# A nanobody against SulA from Alkalimonas

The target is SulA from Alkalimonas, a protein that inhibits bacterial cell division. The sequence used here may represent one domain of it.

Target sequence: MSSPQSRKQTSMNISNQPGLHYCLPSAEQQESRYLHELLQQQQHAKGWTLILAPETTSLKVLADMEVFQQSRTLLIHRKQIQDLAGTLKKAILAGTCSCIINFAELTDLQQTHELSLLAESCGCAVYCFTTNTSWCH

The site spans several kinds of structure. Strands of the target supply Trp48, Leu50 and the stretch from Thr73 to Ile76. Helices contribute Gln69, Gln80, Lys90, Ala91 and Ala94, while loops carry Lys46, Gly47, Ser71, Arg72 and Gly95 to Cys97.

The binder is a nanobody of 113 residues, whose three variable loops, CDR1 to CDR3, rise from a conserved framework. Residues are numbered sequentially along each chain, without an antibody numbering scheme.

Starting sequence: QVQLQESGGGLVQAGGSLRLSCAASGNTDNLILMGWYRQAPGKEREFVAAISDIGITDYADSVKGRFTISRDNAKNTVYLQMNSLKPEDTAVYYCASPFNDYWGQGTQVTVSS

Here is the predicted structure of the unmutated complex.
């Protein structure tokens, strides 16, 4: 018996469980693949996907994705956000979004923990795309 | 503050059509999602349709193919075209900006058999 599967291509196994998920892609290509897989998963969800505070580079990546153009997405730009934690709380509590893709930095560990619990209880999956993980502990 | 005013409800026979309108007034700059919800007597309010500020739409399964939501941003007005109406569509229909928690007072739609 031969096993050709030892060189399996890396696949993104993205959890869809409610709560906060930390997405730390090391390169732009990994971010692009992660966003693509995430949006493909959301095409079967009943709720909307909120994209919060994307960087210009992330917007360009999203704009080039056919799956993004077909998705039920809402976009809030960085300049529209006065209170990040408050905006996240409203989005989670409204029940409109089953998925939030957050590019903004959460700097308060207590607020982050509270948001994680809220997302779990409301059935919302929040994916945080940040390079700073010091607030996650 | 935002105020939402529905109009266009009424009585119609099964198979008929109605068009609901929702005019938004006040500070309407951040209404990124608008929608319609309905509540029949003795039932919980249920989602009907939604439209984003860039025109992406979503519908409840029970109304797909019969209802069409549209939006005129210049008039700050959202429409619900309801075709092939059924008695089970009878409800009070509410216009909403659910992300901002703004709701209209509701308009009655009654579909007779």
């Amino acid at each position: 018996m031969s096993s050709p599967q030892s060189r399996k291509q890396t696949s993104m196994n993205i959890s869809n469980q409610p709560g906060l998920h930390y997405c730390l892609p090391s390169a732009e290509q990994q971010e692009s693949r992660y966003l693509h897989e995430l949006l493909q998963q959301q095409q079967h969800a009943k709720g909307w996907t909120l994209i919060l505070a994307p960087e210009t580079t992330s917007l360009k990546v999203l704009a080039d994705m056919e799956v993004f153009q077909q998705s039920r997405t809402l976009l809030i730009h960085r300049k529209q956000i006065q209170d990040l934690a408050g905006t996240l709380k409203k989005a989670i509590l409204a029940g409109t979004c089953s998925c939030i893709i957050n590019f903004a930095e959460l700097t308060d560990l207590q607020q982050t923990h509270e948001l994680s619990l809220l997302a779990e209880s409301c059935g919302c999956a929040v994916y945080c795309f940040t390079t700073n993980t010091s607030w996650c502990h | 503050q935002v105020q939402l005013q529905e109009s266009g409800g009424g009585l119609v026979q099964a198979g008929g059509s109605l068009r609901l309108s929702c005019a938004a007034s006040g500070n309407t700059d951040n209404l990124i999602l608008m929608g319609w919800y309905r509540q029949a007597p003795g039932k919980e309010r249920e989602f009907v349709a939604a439209i984003s500020d860039i025109g992406i739409t979503d519908y409840a399964d029970s109304v797909k193919g019969r209802f069409t939501i549209s939006r005129d941003n210049a008039k700050n007005t959202v429409y619900l075209q309801m075709n092939s109406l059924k008695p089970e569509d009878t409800a009070v229909y509410y216009c909403a900006s659910p992300f901002n928690d703004y709701w209209g007072q509701g308009t009655q739609v009654t579909v007779s058999s």

All structures and binding effects described here are computed, and none is measured. Each variant makes one swap in the working design, the best sequence up to that point, and is compared with it. At the outset, the modelling cannot place the nanobody on SulA with confidence.

## The CDR1 and CDR2 loops

With the binder's Asp58 changed to Glu in CDR2, the predicted complex appears less stable than that of the starting design. Glutamate keeps the negative charge and extends it by one methylene group. Neither sequence has a reliable placement on the target, so contacts cannot explain the difference, and Asp58 stays.

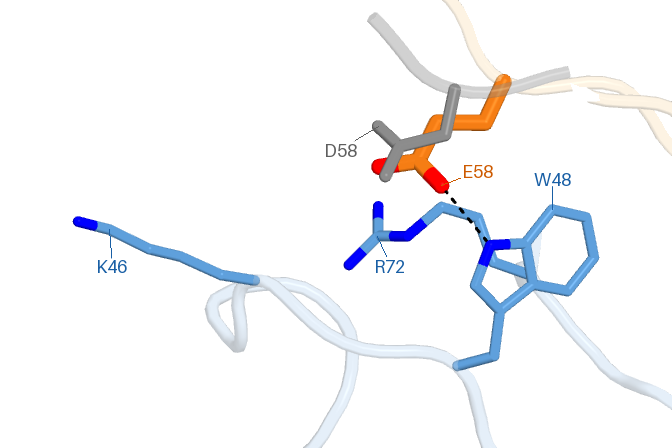
Asp58 to Glu is shown with the target's Lys46, Trp48 and Arg72, with the old side chain in gray, the new one in orange and target residues in blue. Throughout, dashed lines are the polar contacts of just the one model drawn; the text follows the consensus of the predictions, so the two can differ.

Applied to CDR1, Leu33 to Phe is predicted to be detrimental to binding. The swap replaces a branched aliphatic side chain with a larger, flat ring. The binding geometry is again uncertain both before and after, which leaves the cause open. The starting sequence remains the working design.

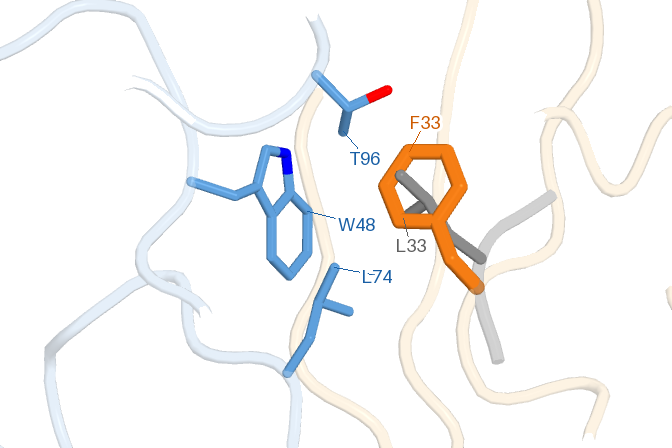
Leu33 to Phe is shown with the target's Trp48, Leu74 and Thr96.

One position earlier, Ile32 to Leu seems to help binding in the model. The nanobody now takes up a credible position, with its Leu32 resting against the target's Ile76. Leucine and isoleucine are isomers, but leucine branches one carbon farther from the backbone, so the gain plausibly comes from shape, which may let the side chain settle more easily against a nonpolar neighbour. Leu32 enters the working design.

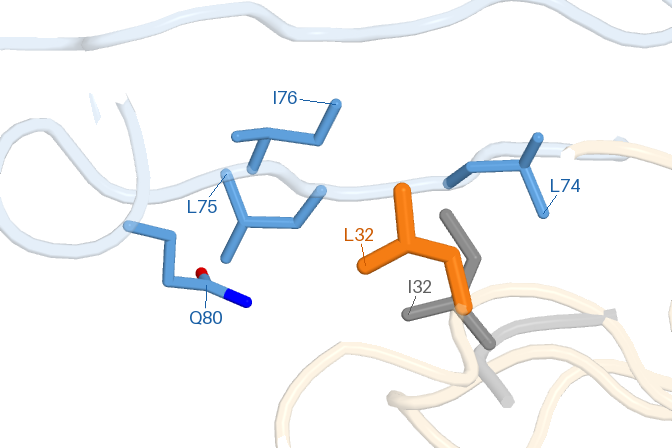
Ile32 to Leu is shown with the target's Leu74, Leu75, Ile76 and Gln80.

Carrying Asp58 to Ser, the modelled complex appears far less stable than the working design. The binder's Asp58 lies against the target's Trp48 and Arg72 and forms a salt bridge with the arginine. Serine is shorter and uncharged, and with it the placement becomes uncertain again. Loss of the ion pair is a likely cause, although the earlier glutamate result, in a design without a settled position, suggests that reach may matter as well as charge. Asp58 is kept.

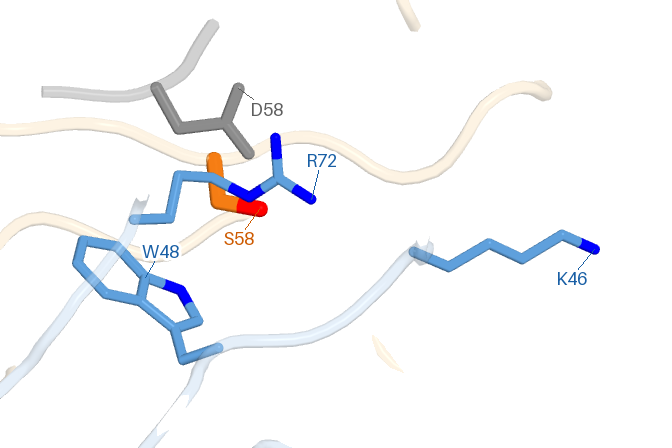
Asp58 to Ser is shown with the target's Lys46, Trp48 and Arg72.

Also in CDR2, Ala50 to Lys is predicted to be strongly detrimental. The binder's Ala50 only grazes the target's Trp48, and the lysine variant has no dependable binding geometry. A light contact need not mean spare room: a long side chain could crowd the tryptophan, and it would bring positive charge toward the target's Lys46 and Arg72. The working design retains alanine.

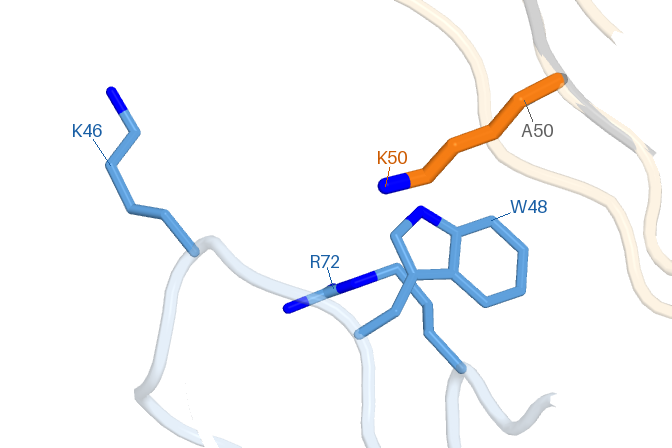
Ala50 to Lys, with the variant laid onto the earlier design's pose, is shown with the target's Lys46, Trp48 and Arg72.

Two residues along the loop, Ser52 to Asp seems to improve computed binding. Ser52 simply rests against the target's Trp48, whereas Asp52 also forms a hydrogen bond to it and reaches the target's Leu74. A carboxylate is a good acceptor for the NH of a tryptophan ring, which may account for the gain.

The interface also shifts elsewhere. The binder's Leu33 gains contact with the target's Thr96, and framework Tyr37 meets the target's Ala94 and hydrogen bonds to its backbone. Meanwhile the binder's Leu32 leaves the target's Ile76, and its Asp58 loses both contact and salt bridge with the target's Arg72. The benefit may therefore reflect this whole rearrangement. Asp52 is carried forward.

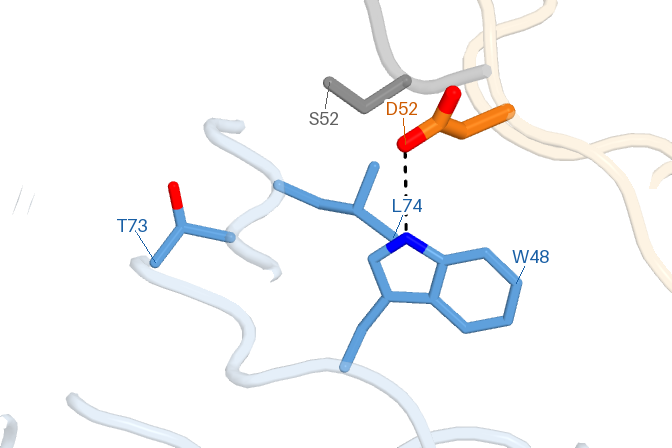
Ser52 to Asp is shown with the target's Trp48, Thr73 and Leu74.

## Leu33 and the CDR3 loop

When Leu33 to Phe is made in this new background, the predicted complex appears far less stable. The binder's Leu33 sits among the target's Trp48, Leu74 and Thr96, and with phenylalanine the nanobody can no longer be placed reliably. The ring is probably too large or too rigid for the space, a reading consistent with the first test of this swap. Leucine stays.

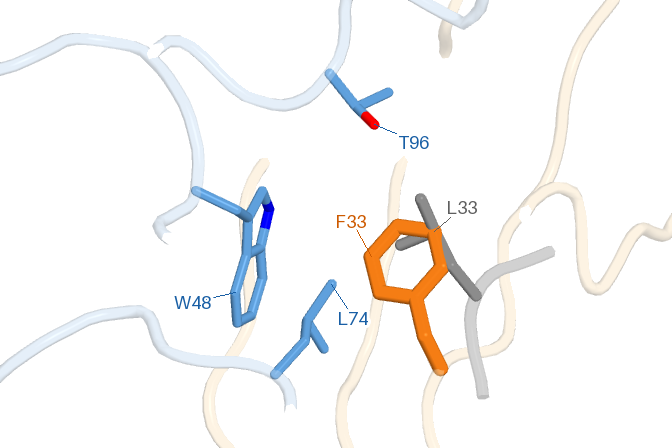
Leu33 to Phe, in the design carrying Leu32 and Asp52, is shown with the target's Trp48, Leu74 and Thr96.

A smaller side chain at the same position, Leu33 to Val, is predicted to be highly detrimental to binding. This variant also lacks a settled position. Valine remains hydrophobic, but it is shorter and branches next to the backbone, so it may fail to span the target's Trp48, Leu74 and Thr96 as leucine does. The swap is not kept.

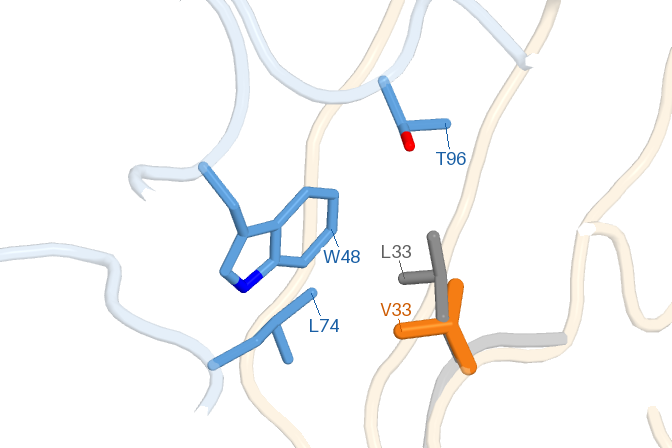
Leu33 to Val is shown with the target's Trp48, Leu74 and Thr96.

In CDR3, Phe99 to Trp seems to hurt modelled binding severely. The binder's Phe99 occupies a largely nonpolar hollow lined by the target's Leu50, Leu74, Ala91, Ala94 and Cys97. With tryptophan, no trustworthy arrangement of the complex emerges. The likely inference is that the hollow fits a single ring and cannot accommodate a fused pair, so Phe99 remains.

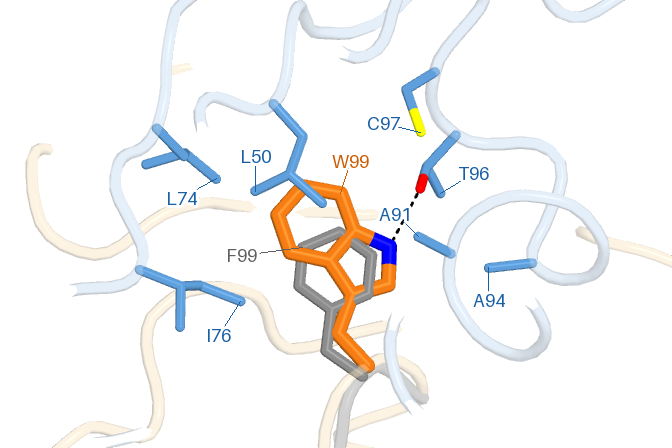
Phe99 to Trp is shown with the target's Leu50, Leu74, Ile76, Ala91, Ala94, Thr96 and Cys97.

Carrying Asp101 to Glu, also in CDR3, the computed complex appears much less stable than the working design. The binder's Asp101 lies against the target's Lys90, though without a salt bridge, and the glutamate variant loses its defined placement. The contacts do not explain why one extra methylene group costs so much. Asp101 is retained.

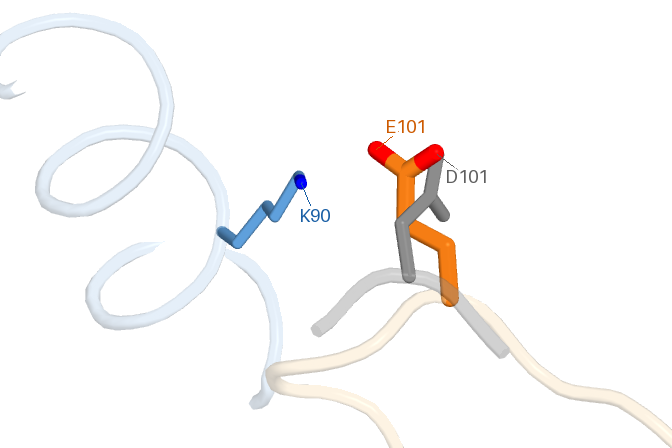
Asp101 to Glu is shown with the target's Lys90.

Applied to the same loop, Phe99 to Asn is predicted to weaken binding greatly. Again the model cannot settle on a position for the nanobody. A small polar amide would leave much of the hollow around the target's Leu50, Leu74 and Ala91 empty, and would find few hydrogen-bond partners there. Taken with the tryptophan variant, this suggests that both size and nonpolar character matter, and phenylalanine stays.

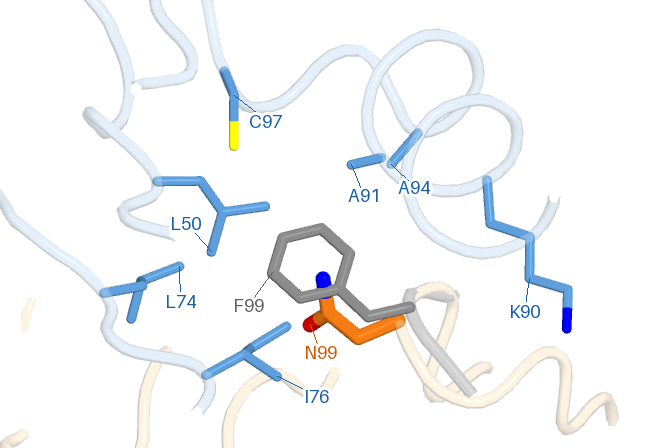
Phe99 to Asn, with the variant laid onto the earlier design's pose, is shown with the target's Leu50, Leu74, Ile76, Lys90, Ala91, Ala94 and Cys97.

Back in CDR1, Leu33 to Gly seems to hurt predicted binding badly. Glycine removes the side chain that touches the target's Trp48, Leu74 and Thr96, and the binding geometry becomes doubtful. It may also loosen the loop. Since phenylalanine, valine and glycine all fare poorly, the position appears to need something close to leucine's size and shape, and Leu33 is kept.

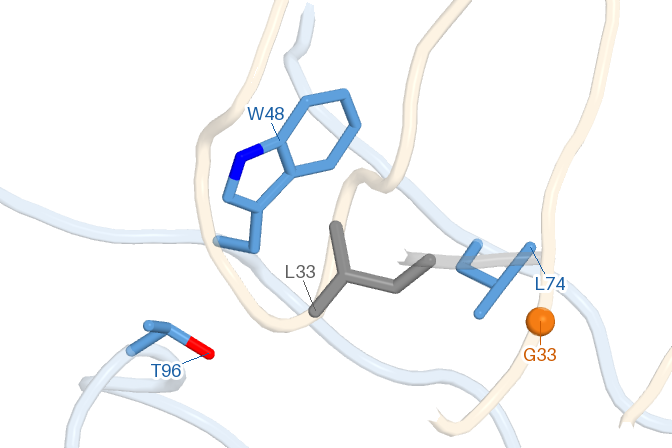
Leu33 to Gly is shown with the target's Trp48, Leu74 and Thr96.

## The edges of the interface

Carrying Ile54 to Arg in CDR2, the predicted complex appears far more stable than the working design. The binder's Ile54 makes no consistent contact with SulA, whereas Arg54 forms a hydrogen bond to the backbone of the target's Thr73. Arginine is long and flexible and ends in a group rich in hydrogen-bond donors, well suited to reaching a backbone carbonyl. Replacing an apparently idle hydrophobic group may help too. Arg54 joins the working design.

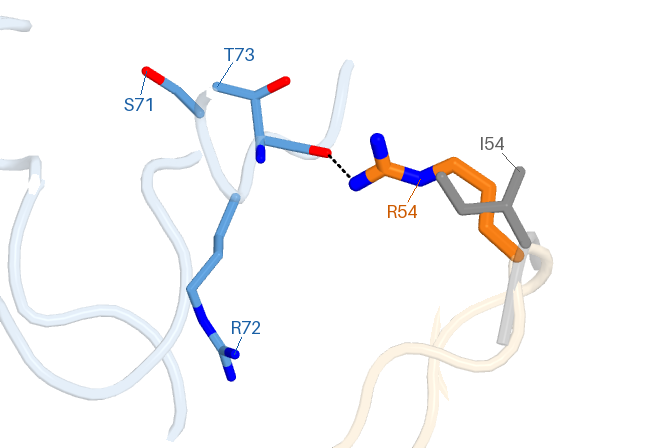
Ile54 to Arg is shown with the target's Ser71, Arg72 and Thr73.

Applied to CDR3, Asp101 to Gly is predicted to be neutral for binding. The binder's contact with the target's Lys90 dwindles to a faint touch, at no evident cost. The acidic side chain thus seems to contribute little, and the earlier glutamate penalty, seen before Arg54 was present, may reflect poor tolerance of extra length. With no clear gain, Asp101 stays.

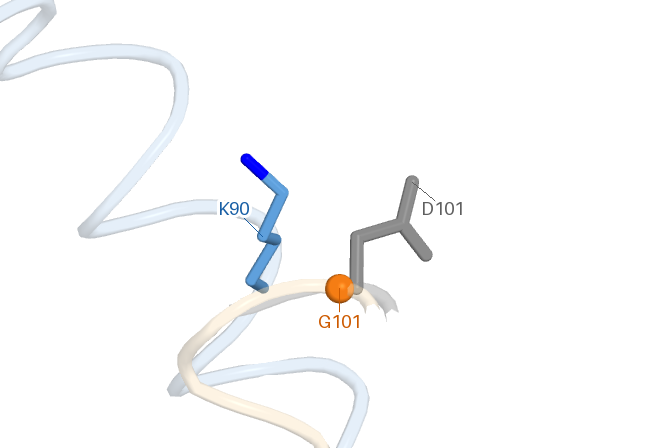
Asp101 to Gly is shown with the target's Lys90.

At the far end of CDR2, Tyr59 to Arg seems not to matter for computed binding. The binder's residue 59 forms a hydrogen bond to the target's Lys46 through its own backbone, and that bond persists with arginine. A main-chain interaction can survive even a large change in side-chain chemistry. The working design keeps tyrosine.

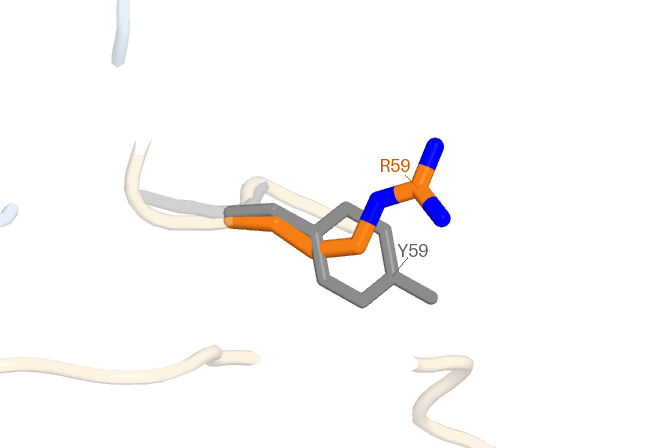
Tyr59 to Arg is shown with no target residue close enough to be drawn.

With Tyr59 changed to Phe, the modelled complex appears about as stable as the working design. The swap removes only the hydroxyl group, and the backbone hydrogen bond to the target's Lys46 is again preserved. Both variants suggest that this side chain has little part in recognition. Tyr59 is left in place.

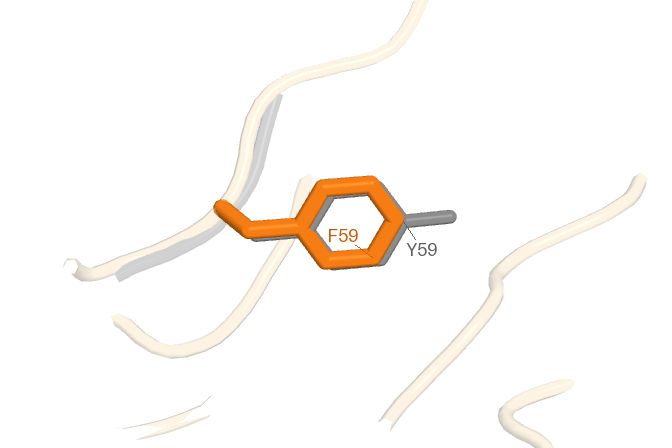
Tyr59 to Phe is shown with no target residue near enough to appear.

## Position 100 of CDR3

Applied to this binder, Asn100 to Phe is predicted to be beneficial for binding. Asn100 only brushes the target's Lys90, while Phe100 lies against the target's Ile76. The ring probably helps by covering nonpolar surface that a short amide leaves unused. The binder's Arg54 also gains a hydrogen bond to the backbone of the target's Ser71, so part of the benefit may arise at a distance. Phe100 is carried forward.

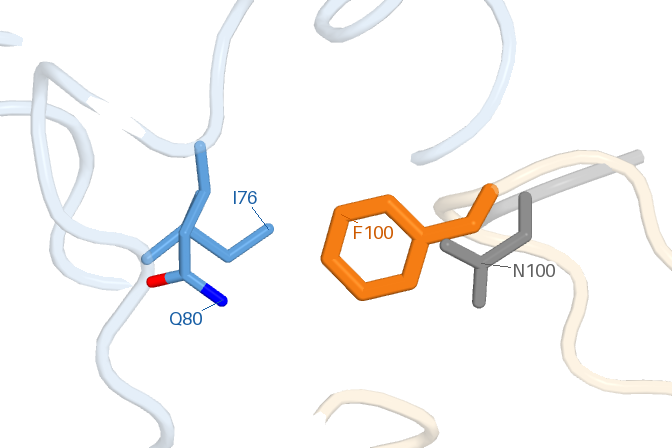
Asn100 to Phe is shown with the target's Ile76 and Gln80.

A further swap here, Phe100 to Ile, seems to hurt predicted binding greatly. Isoleucine loses the contact with the target's Ile76 and finds no lasting replacement. Other contacts go too: the binder's Leu32, Tyr37 and Ile56 no longer rest against the target's Leu74, Ala94 and Trp48, respectively. Hydrophobicity alone is evidently insufficient, and the reach and flat face of the ring may help to seat the whole nanobody. Phe100 stays.

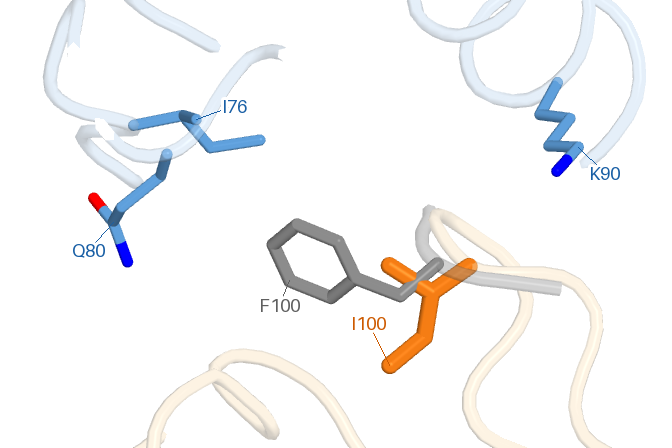
Phe100 to Ile is shown with the target's Ile76, Gln80 and Lys90.

## The interface as a whole

The best design carries four swaps: Ile32 to Leu, Ser52 to Asp, Ile54 to Arg and Asn100 to Phe. It is predicted to bind far better than the starting sequence, and its interface is modelled with confidence.

Final sequence: QVQLQESGGGLVQAGGSLRLSCAASGNTDNLLLMGWYRQAPGKEREFVAAIDDRGITDYADSVKGRFTISRDNAKNTVYLQMNSLKPEDTAVYYCASPFFDYWGQGTQVTVSS

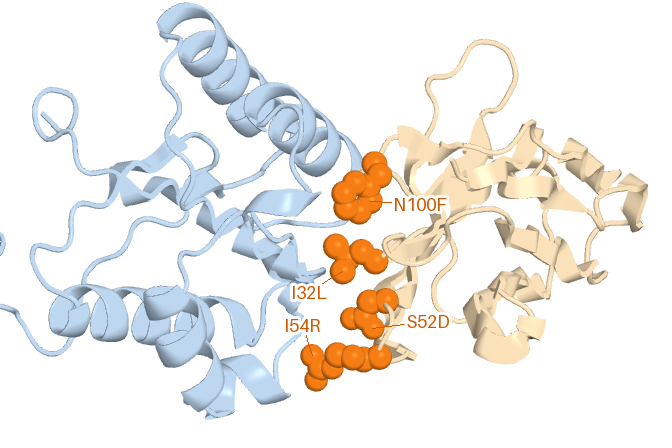
The whole final complex is shown with the target in pale blue, the binder in pale orange and the side chains that differ from the start as orange spheres.

The predictions favor a closely fitted nonpolar centre. The binder's Phe99 sits among the target's Leu74, Ile76, Ala91, Ala94 and Cys97, and its Leu33 meets the target's Trp48, Leu74 and Thr96. Leucine at binder position 32 and an aromatic ring at 100 cover the target's Ile76, with Leu32 also touching Leu74. Framework Tyr37 and Phe47, which are not varied here, lie against the target's Ala94 and Thr96.

Around this centre, the predictions favor well-placed polar groups in CDR2: an acceptor such as Asp52 for the target's Trp48, and a long donor such as Arg54 for the target's backbone from Ser71 to Thr73. Aspartate is preferred at binder position 58, where it finally pairs with the target's Lys46 and hydrogen bonds to the backbone of Gly47. Position 59 works through its main chain and tolerates both replacements tried, while position 101 can do without its side chain.

The changes to avoid, according to the predictions, are larger or smaller residues at binder positions 33 and 99, lysine in place of the small Ala50, serine at 58, isoleucine at 100, and lengthening either Asp58 or Asp101 to glutamate. On this surface, the modelled preference is for side chains of a particular size and shape, and chemical similarity alone is a poor guide.